# Fitting a nanobody to a superinfection exclusion protein

This site on a superinfection exclusion protein poses a problem of mixed chemistry. Acidic, basic and nonpolar side chains share a surface of strands, loops and helices, so a binder must cover the greasy patches without burying unpartnered charges. Our binder is a nanobody, with three variable loops (CDR1, CDR2 and CDR3) on a supporting framework. Nothing here is measured in a lab: the structures come from a prediction model, whose interface score decides each outcome.

Target sequence: MSKLRISHHPQVPCKAFHVEVSDLDEAIKVRNILVNYDLFQFENRIKPDYANMTTLEEYDEEEGDWIQWYNEDGLDFDEYLRELHQEGEE

Starting nanobody: QWQLVESGGGLVQAGGSLRLSCTASGFKHRLLGMGWYRQTAGNEREWVAFIWSNGNINYADSVKGRFTISRDNAKNTVYLQMNSLKPEDTAVYYCAALQPGSSYEPHWGQGTPVTVSS

Computed backbone of the complex, before any changes:
Amino acid sequence: MSKLRISHHPQVPCKAFHVEVSDLDEAIKVRNILVNYDLFQFENRIKPDYANMTTLEEYDEEEGDWIQWYNEDGLDFDEYLRELHQEGEE
Amino acid sequence: QWQLVESGGGLVQAGGSLRLSCTASGFKHRLLGMGWYRQTAGNEREWVAFIWSNGNINYADSVKGRFTISRDNAKNTVYLQMNSLKPEDTAVYYCAALQPGSSYEPHWGQGTPVTVSS
């Protein structure tokens, strides 16, 4: 299993905030916390707006860098979460 | 080899409009987002508008309500519609594309000059 991390951009243009994670379940939990914390800051007027983007990355030994994670169907993390949410509704 | 091909700049009178476009190609990985920055002489590049791949959009306060960013996914192209232009909007406008990885710097286009005359 490759190393995994969450990369969170709370608002452009900023250096992404990274959190290493051990699996997909942990990635989802961390993503939800970060997104909800952005909302909390906005609702309490700590920041005037935000437009976050959270990605899951895996470390690729061949590239020597982090690349975007994809599931077996070729979906990135954001697409995967949208599919998972849709399945939960119907 | 990646490319960012910009177009649409030029000279316009105050109150006028311009539409910038930027087409991305040749990137090894899917882009996290694309947007526009601008730079005046003697100053750092400043963010103008950005659209993330998840559809989230943010604008600099100075352009809210006047500029609109949009994306055509089929063409891998981002547009900046600039309305109600003011002389202070005069700058070189740079297309920016963000990929995942250790680098935090966007990939930059060559820049498109925009001059707004009074």
């Amino acid at each position: 299993m490759s190393k995994l991390r969450i990369s969170h951009h709370p608002q452009v243009p900023c250096k992404a905030f990274h959190v290493e994670v051990s699996d997909l379940d942990e990635a989802i939990k961390v993503r939800n916390i970060l997104v909800n914390y952005d909302l909390f800051q906005f609702e309490n007027r700590i920041k005037p707006d935000y437009a976050n983007m959270t990605t899951l990355e895996e470390y690729d030994e061949e590239e020597g860098d982090w690349i975007q994670w994809y599931n077996e169907d070729g979906l990135d993390f954001d697409e995967y979460l949208r599919e998972l949410h849709q399945e939960g509704e119907e | 080899q990646w490319q960012l091909v910009e177009s649409g700049g030029g000279l316009v009178q105050a109150g006028g409009s311009l539409r910038l476009s930027c087409t991305a190609s040749g990137f090894k990985h899917r882009l996290l987002g694309m947007g526009w920055y601008r730079q005046t002489a003697g100053n750092e590049r400043e963010w103008v508008a950005f659209i993330w791949s998840n559809g989230n959009i943010n604008y600099a306060d100075s352009v809210k309500g006047r500029f609109t960013i949009s994306r055509d996914n089929a063409k891998n192209t981002v547009y900046l519609q600039m309305n109600s232009l003011k002389p202070e909007d005069t700058a070189v406008y740079y297309c920016a594309a963000l990929q995942p990885g250790s680098s935090y710097e966007p990939h930059w286009g060559q820049g498109t000059p925009v001059t707004v005359s009074s």

Numbering runs sequentially along each chain and follows no antibody scheme. Initially, CDR1 forms salt bridges with target E63, D76 and E79, CDR2 lies against target H9 and A51 through M53, and CDR3 hydrogen-bonds to target R5, E57 and D65. Each round makes substitutions in the baseline, the best design so far, and is judged against it.

## Round 1: P100R

P100R, in CDR3, is predicted to impair binding. The proline only grazes target E57, W66 and Q68, whereas arginine lies against target D65 and forms a salt bridge with it. However, binder S102 loses its backbone hydrogen bond to that aspartate, and binder R30 and W52 lose polar contacts too. The new ion pair probably costs more in rearrangement than it returns, and proline stays.

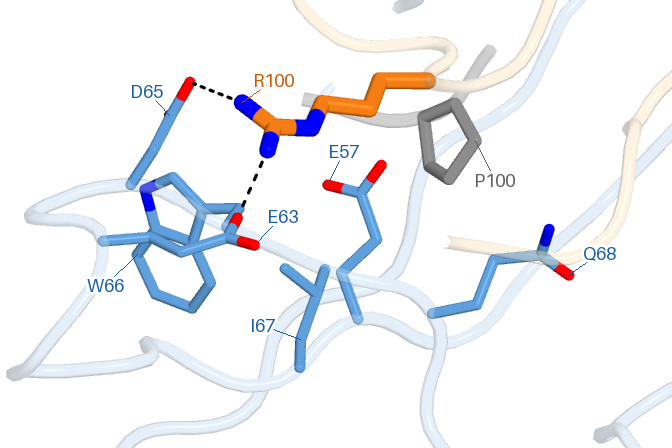
P100R near target E57, D65, W66 and Q68, with the old side chain gray, the new one orange and target residues blue. Throughout, dashed lines are the polar contacts of just the one model drawn; the discussion ignores those that don't recur across predictions.

## Round 2: L32D+N54L

L32D+N54L, spanning CDR1 and CDR2, comes out far behind in the prediction and is dropped. In the baseline, binder L32 rests on target T55, while binder N54 touches target M53 and hydrogen-bonds to the backbone of target N52. The variant cannot be placed reliably, so it offers no contacts to interpret. Burying a charge or removing a hydrogen-bonding amide could each be costly, but this pair cannot separate the two.

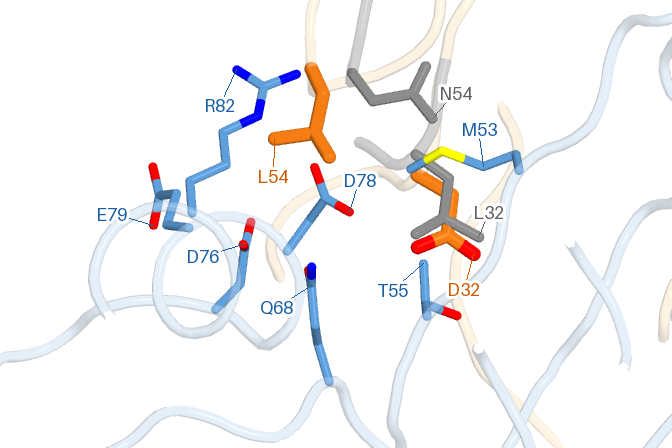
L32D+N54L, with target M53, T55, Q68 and D78 among the residues shown.

## Round 3: R30K

R30K, in CDR1, leaves predicted binding about the same. Lysine makes the same salt bridges to target D76 and E79 as arginine, suggesting that positive charge matters more here than the shape of the group carrying it. The baseline keeps R30.

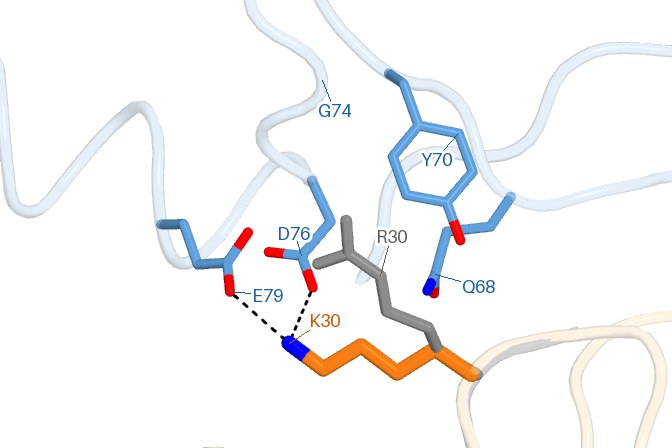
R30K beside target Y70, D76 and E79.

## Round 4: G101Y

With G101Y in CDR3, the nanobody is a poorer predicted binder. The glycine backbone hydrogen-bonds to target R5 and E57, while tyrosine finds no lasting partner. Binder H29 also loses its hydrogen bond to target E63, although binder Y104 gains packing against target H9 and A16. The bulky ring may force the loop to settle differently, and it is not kept.

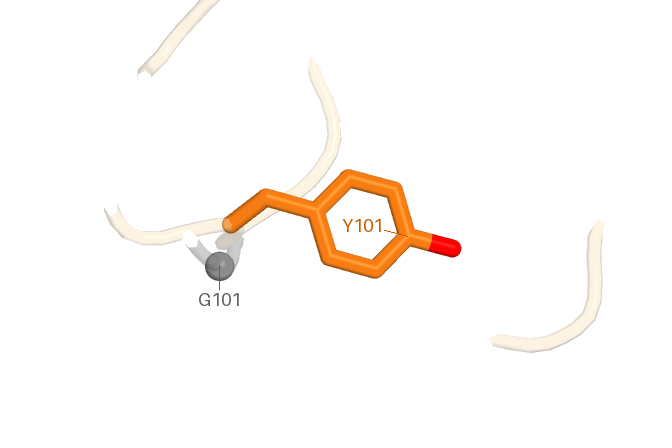
G101Y, with the old binder overlaid on the new pose and no target residue near enough to draw.

## Round 5: Y104D

Y104D, also in CDR3, is predicted to improve binding. Tyrosine lies against target K15 and H18, and aspartate retains only the K15 contact. The salt bridge from binder K64 to target D49 disappears as well. A carboxylate near a lysine may be electrostatically favorable, though no salt bridge is seen between them. Y104D enters the baseline.

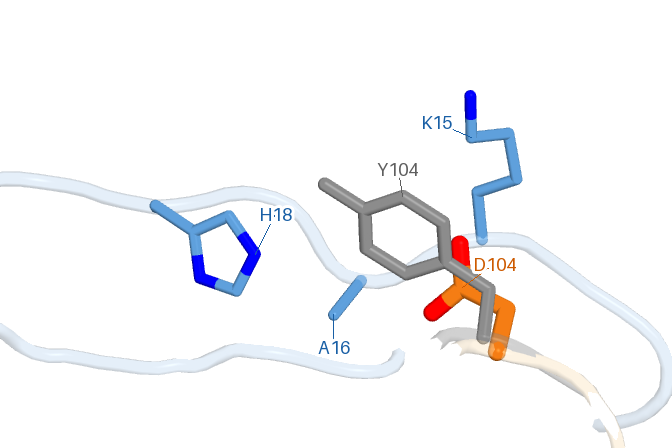
Y104D alongside target K15, A16 and H18.

## Round 6: N56R

The CDR2 substitution N56R is inferior by the score. Asparagine sits against target A51 and hydrogen-bonds to the backbone of target N52. Arginine keeps that bond and adds one to the N52 side chain, but gives up the packing and approaches target R31. Binder N58 also loses contact with target D49 and A51. Charge repulsion and a looser fit plausibly outweigh the added bond, so N56 remains.

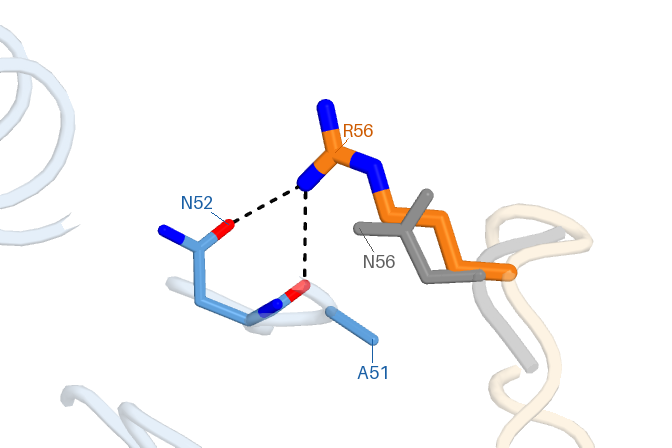
N56R next to target A51 and N52.

## Round 7: W52F+N54D

With W52F+N54D in CDR2, the design is predicted to bind much more weakly. Tryptophan covers target H9, V12 and M53 and hydrogen-bonds to the backbone of target A51. Phenylalanine, smaller and lacking a ring NH, keeps only V12 and M53. Aspartate loses the asparagine's contacts with target N52 and M53 and sits near the like charge of target D78. Either substitution could be responsible, and neither is kept.

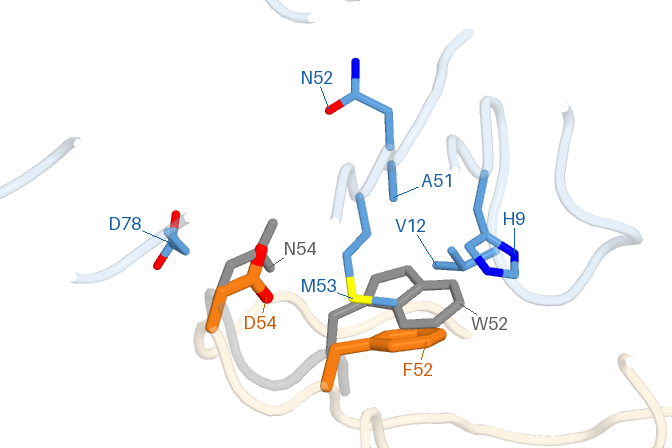
W52F+N54D among target H9, V12, A51, N52, M53 and D78.

## Round 8: L98D

L98D, in CDR3, comes out behind in the prediction and is set aside. Leucine has no consistent target contact, and aspartate merely brushes target H9. Elsewhere, binder F50 and W52 shift from target V12 to P13, and W52 loses its bond to the target A51 backbone. The charge may act indirectly, by unsettling the CDR2 aromatic rings.

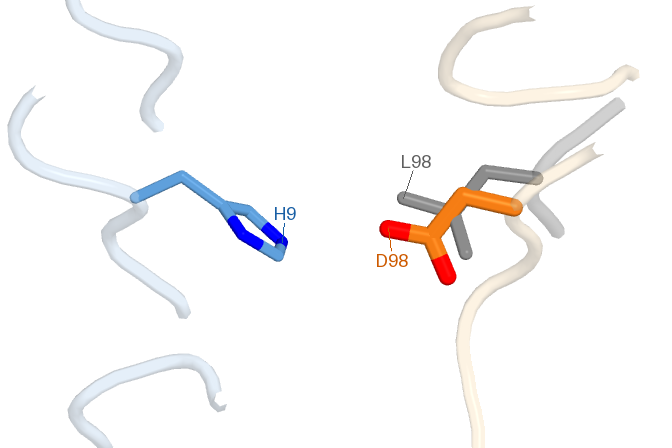
L98D near target H9.

## Round 9: L98W

L98W, at the same position, gives a better predicted binder. Tryptophan only just reaches target H9, so direct contact explains little. In CDR2, binder W52 gains packing with target A51, binder N56 gains a hydrogen bond to target N52, and binder N58 trades target D49 and A51 for a hydrogen bond to Q11. The large ring may help seat that loop. The baseline now carries Y104D+L98W.

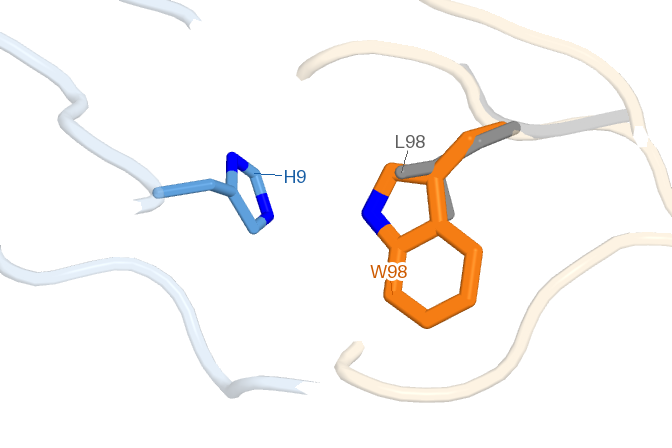
L98W near target H9.

## Round 10: P106F

P106F, toward the end of CDR3, is predicted to impair binding severely. Proline has no stable contact with the target, while phenylalanine meets target P13 and binder W98 settles against target H9. Yet binder R30 loses packing with target Y70, and the gains of binder W52 and N56 from round 9 vanish. Proline restricts the backbone, so it may shape the loop without needing a partner. It is retained.

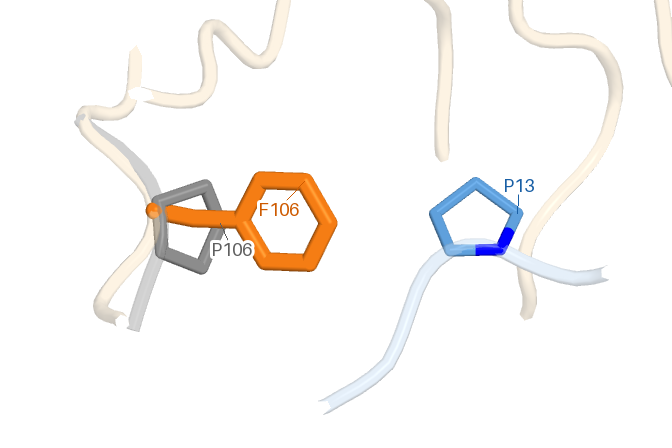
P106F beside target P13.

## Round 11: I57W+G101N

I57W+G101N, in CDR2 and CDR3, is superior by the score. Binder position 57 only skims target A51 with either side chain. Asparagine gives up the glycine's backbone hydrogen bonds for faint contact with target R5, D65 and W66. Binder L32 gains packing with target Q68, as does binder W98 with target H9, while binder R30, W52 and D104 lose some. These exchanges neither clearly explain the gain nor assign it to one substitution. Both join the baseline.

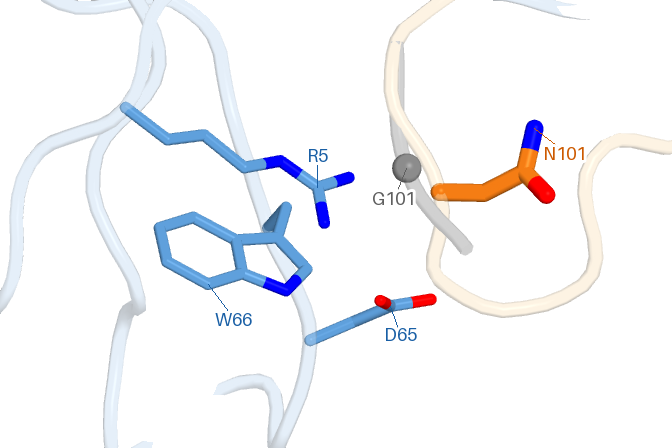
G101N with target R5, D65 and W66.

## Round 12: W98Q+P100F

The CDR3 pair W98Q+P100F comes out about level in the prediction. Glutamine loses the tryptophan's contact with target H9. Binder P100, by now nestled against target E57, I67 and Q68, gives way to a ring resting on target T55 and Q68. Binder R30, W52 and N58 regain contacts, so gains and losses may cancel, and neither substitution is shown to be neutral alone. The baseline stands.

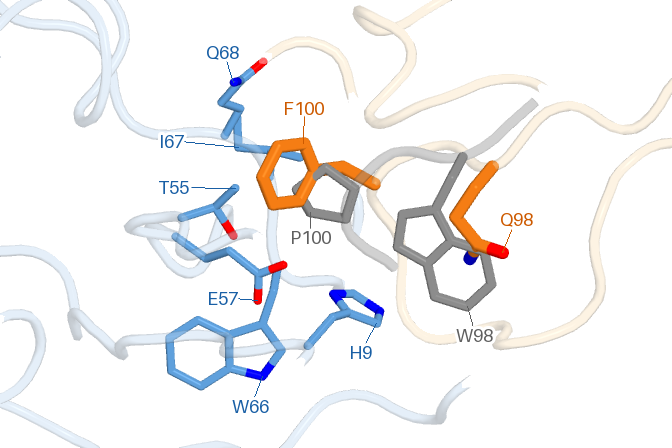
W98Q+P100F amid target H9, T55, E57, I67 and Q68.

## Round 13: N101G

The reversion N101G makes little difference to predicted binding. Glycine restores the backbone hydrogen bonds to target R5 and E57, while binder L32 and W98 lose the packing gained in round 11. Since this variant keeps I57W and holds level, that tryptophan probably accounts for the earlier gain, though its slight contact does not reveal why. N101 stays in the baseline.

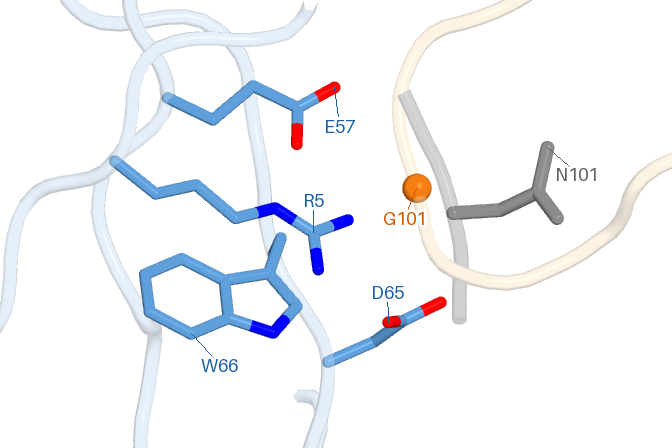
N101G near target R5, E57, D65 and W66.

## Round 14: F50M

With F50M in CDR2, the nanobody is predicted to bind more weakly. Both side chains touch target V12, but binder W98 loses its packing against target H9, while binder R30 gains a hydrogen bond to the target G74 backbone. A rigid ring may support the surrounding interface better than flexible methionine does. F50 is kept.

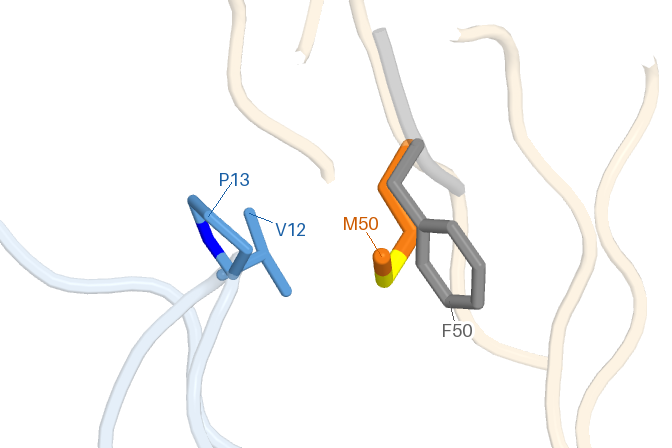
F50M beside target V12 and P13.

## Round 15: E105D

E105D, in CDR3, is roughly equivalent by the score. Glutamate has no persistent partner, and aspartate makes only glancing contact with target K15. Binder D104 gains a hydrogen bond to target H9 without evident benefit. Shortening a peripheral side chain while keeping its charge seems to matter little, and E105 remains.

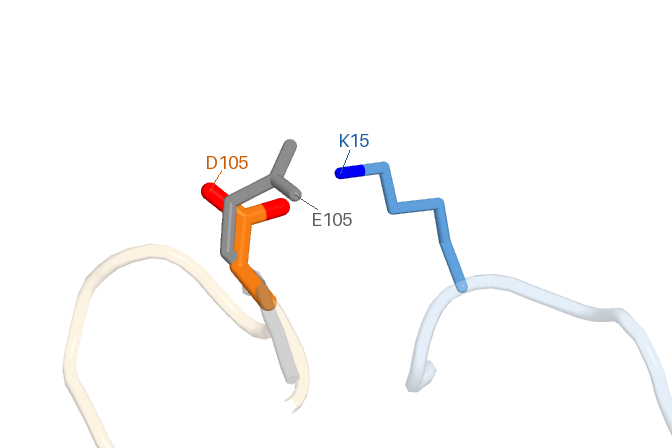
E105D near target K15.

## Round 16: P100L

P100L, in CDR3, yields a poorer predicted binder and is discarded. Leucine meets target E57, I67 and Q68 just as proline does. Binder R30 and W52 gain contacts, but binder L32 and W98 lose their packing against target Q68 and H9, respectively. Together with P100R, this suggests that proline's compact, constrained shape is useful, although phenylalanine is tolerated alongside W98Q.

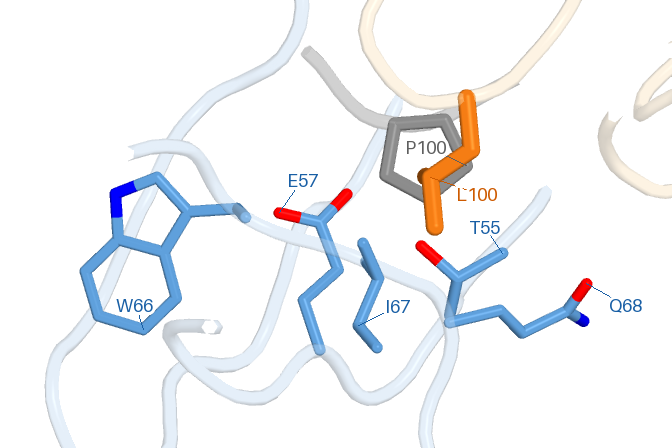
P100L among target T55, E57, W66, I67 and Q68.

## The resulting design

The best design is the round 11 baseline, I57W+L98W+G101N+Y104D. It comes out far ahead of the start in the prediction, with a confidently modelled interface.

Final nanobody: QWQLVESGGGLVQAGGSLRLSCTASGFKHRLLGMGWYRQTAGNEREWVAFIWSNGNWNYADSVKGRFTISRDNAKNTVYLQMNSLKPEDTAVYYCAAWQPNSSDEPHWGQGTPVTVSS

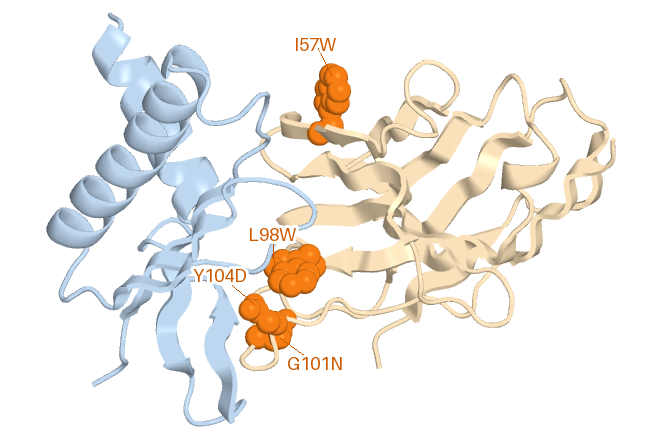
The final complex, with the target pale blue, the binder pale orange and side chains that differ from the start as orange spheres.

## What this target wants from a binder

In CDR1, the predictions favor arginine or lysine at binder position 30, facing target D76 and E79. Binder L32 supplies nonpolar packing against target T55 and Q68. Binder H29, framework W47 and CDR3 S102 also carry contacts, but are untested.

In CDR2, the favored arrangement has aromatic F50 and W52 covering target V12, H9 and M53, with small neutral amides at 54 and 56 bonding to the target N52 backbone. Evidence for binder positions 32, 52 and 54 comes only from paired substitutions. Tryptophan at 57 probably helps as well.

In CDR3, the predictions favor tryptophan at 98, glycine or asparagine at 101, aspartate at 104 near target K15, and prolines at 100 and 106.

They argue against an acid at binder position 98, a bulky ring at 101 or 106, and like charges near target R31 and possibly D78. Above all, they disfavor a new local contact that comes at the expense of the CDR2 hydrogen bonds to the target backbone.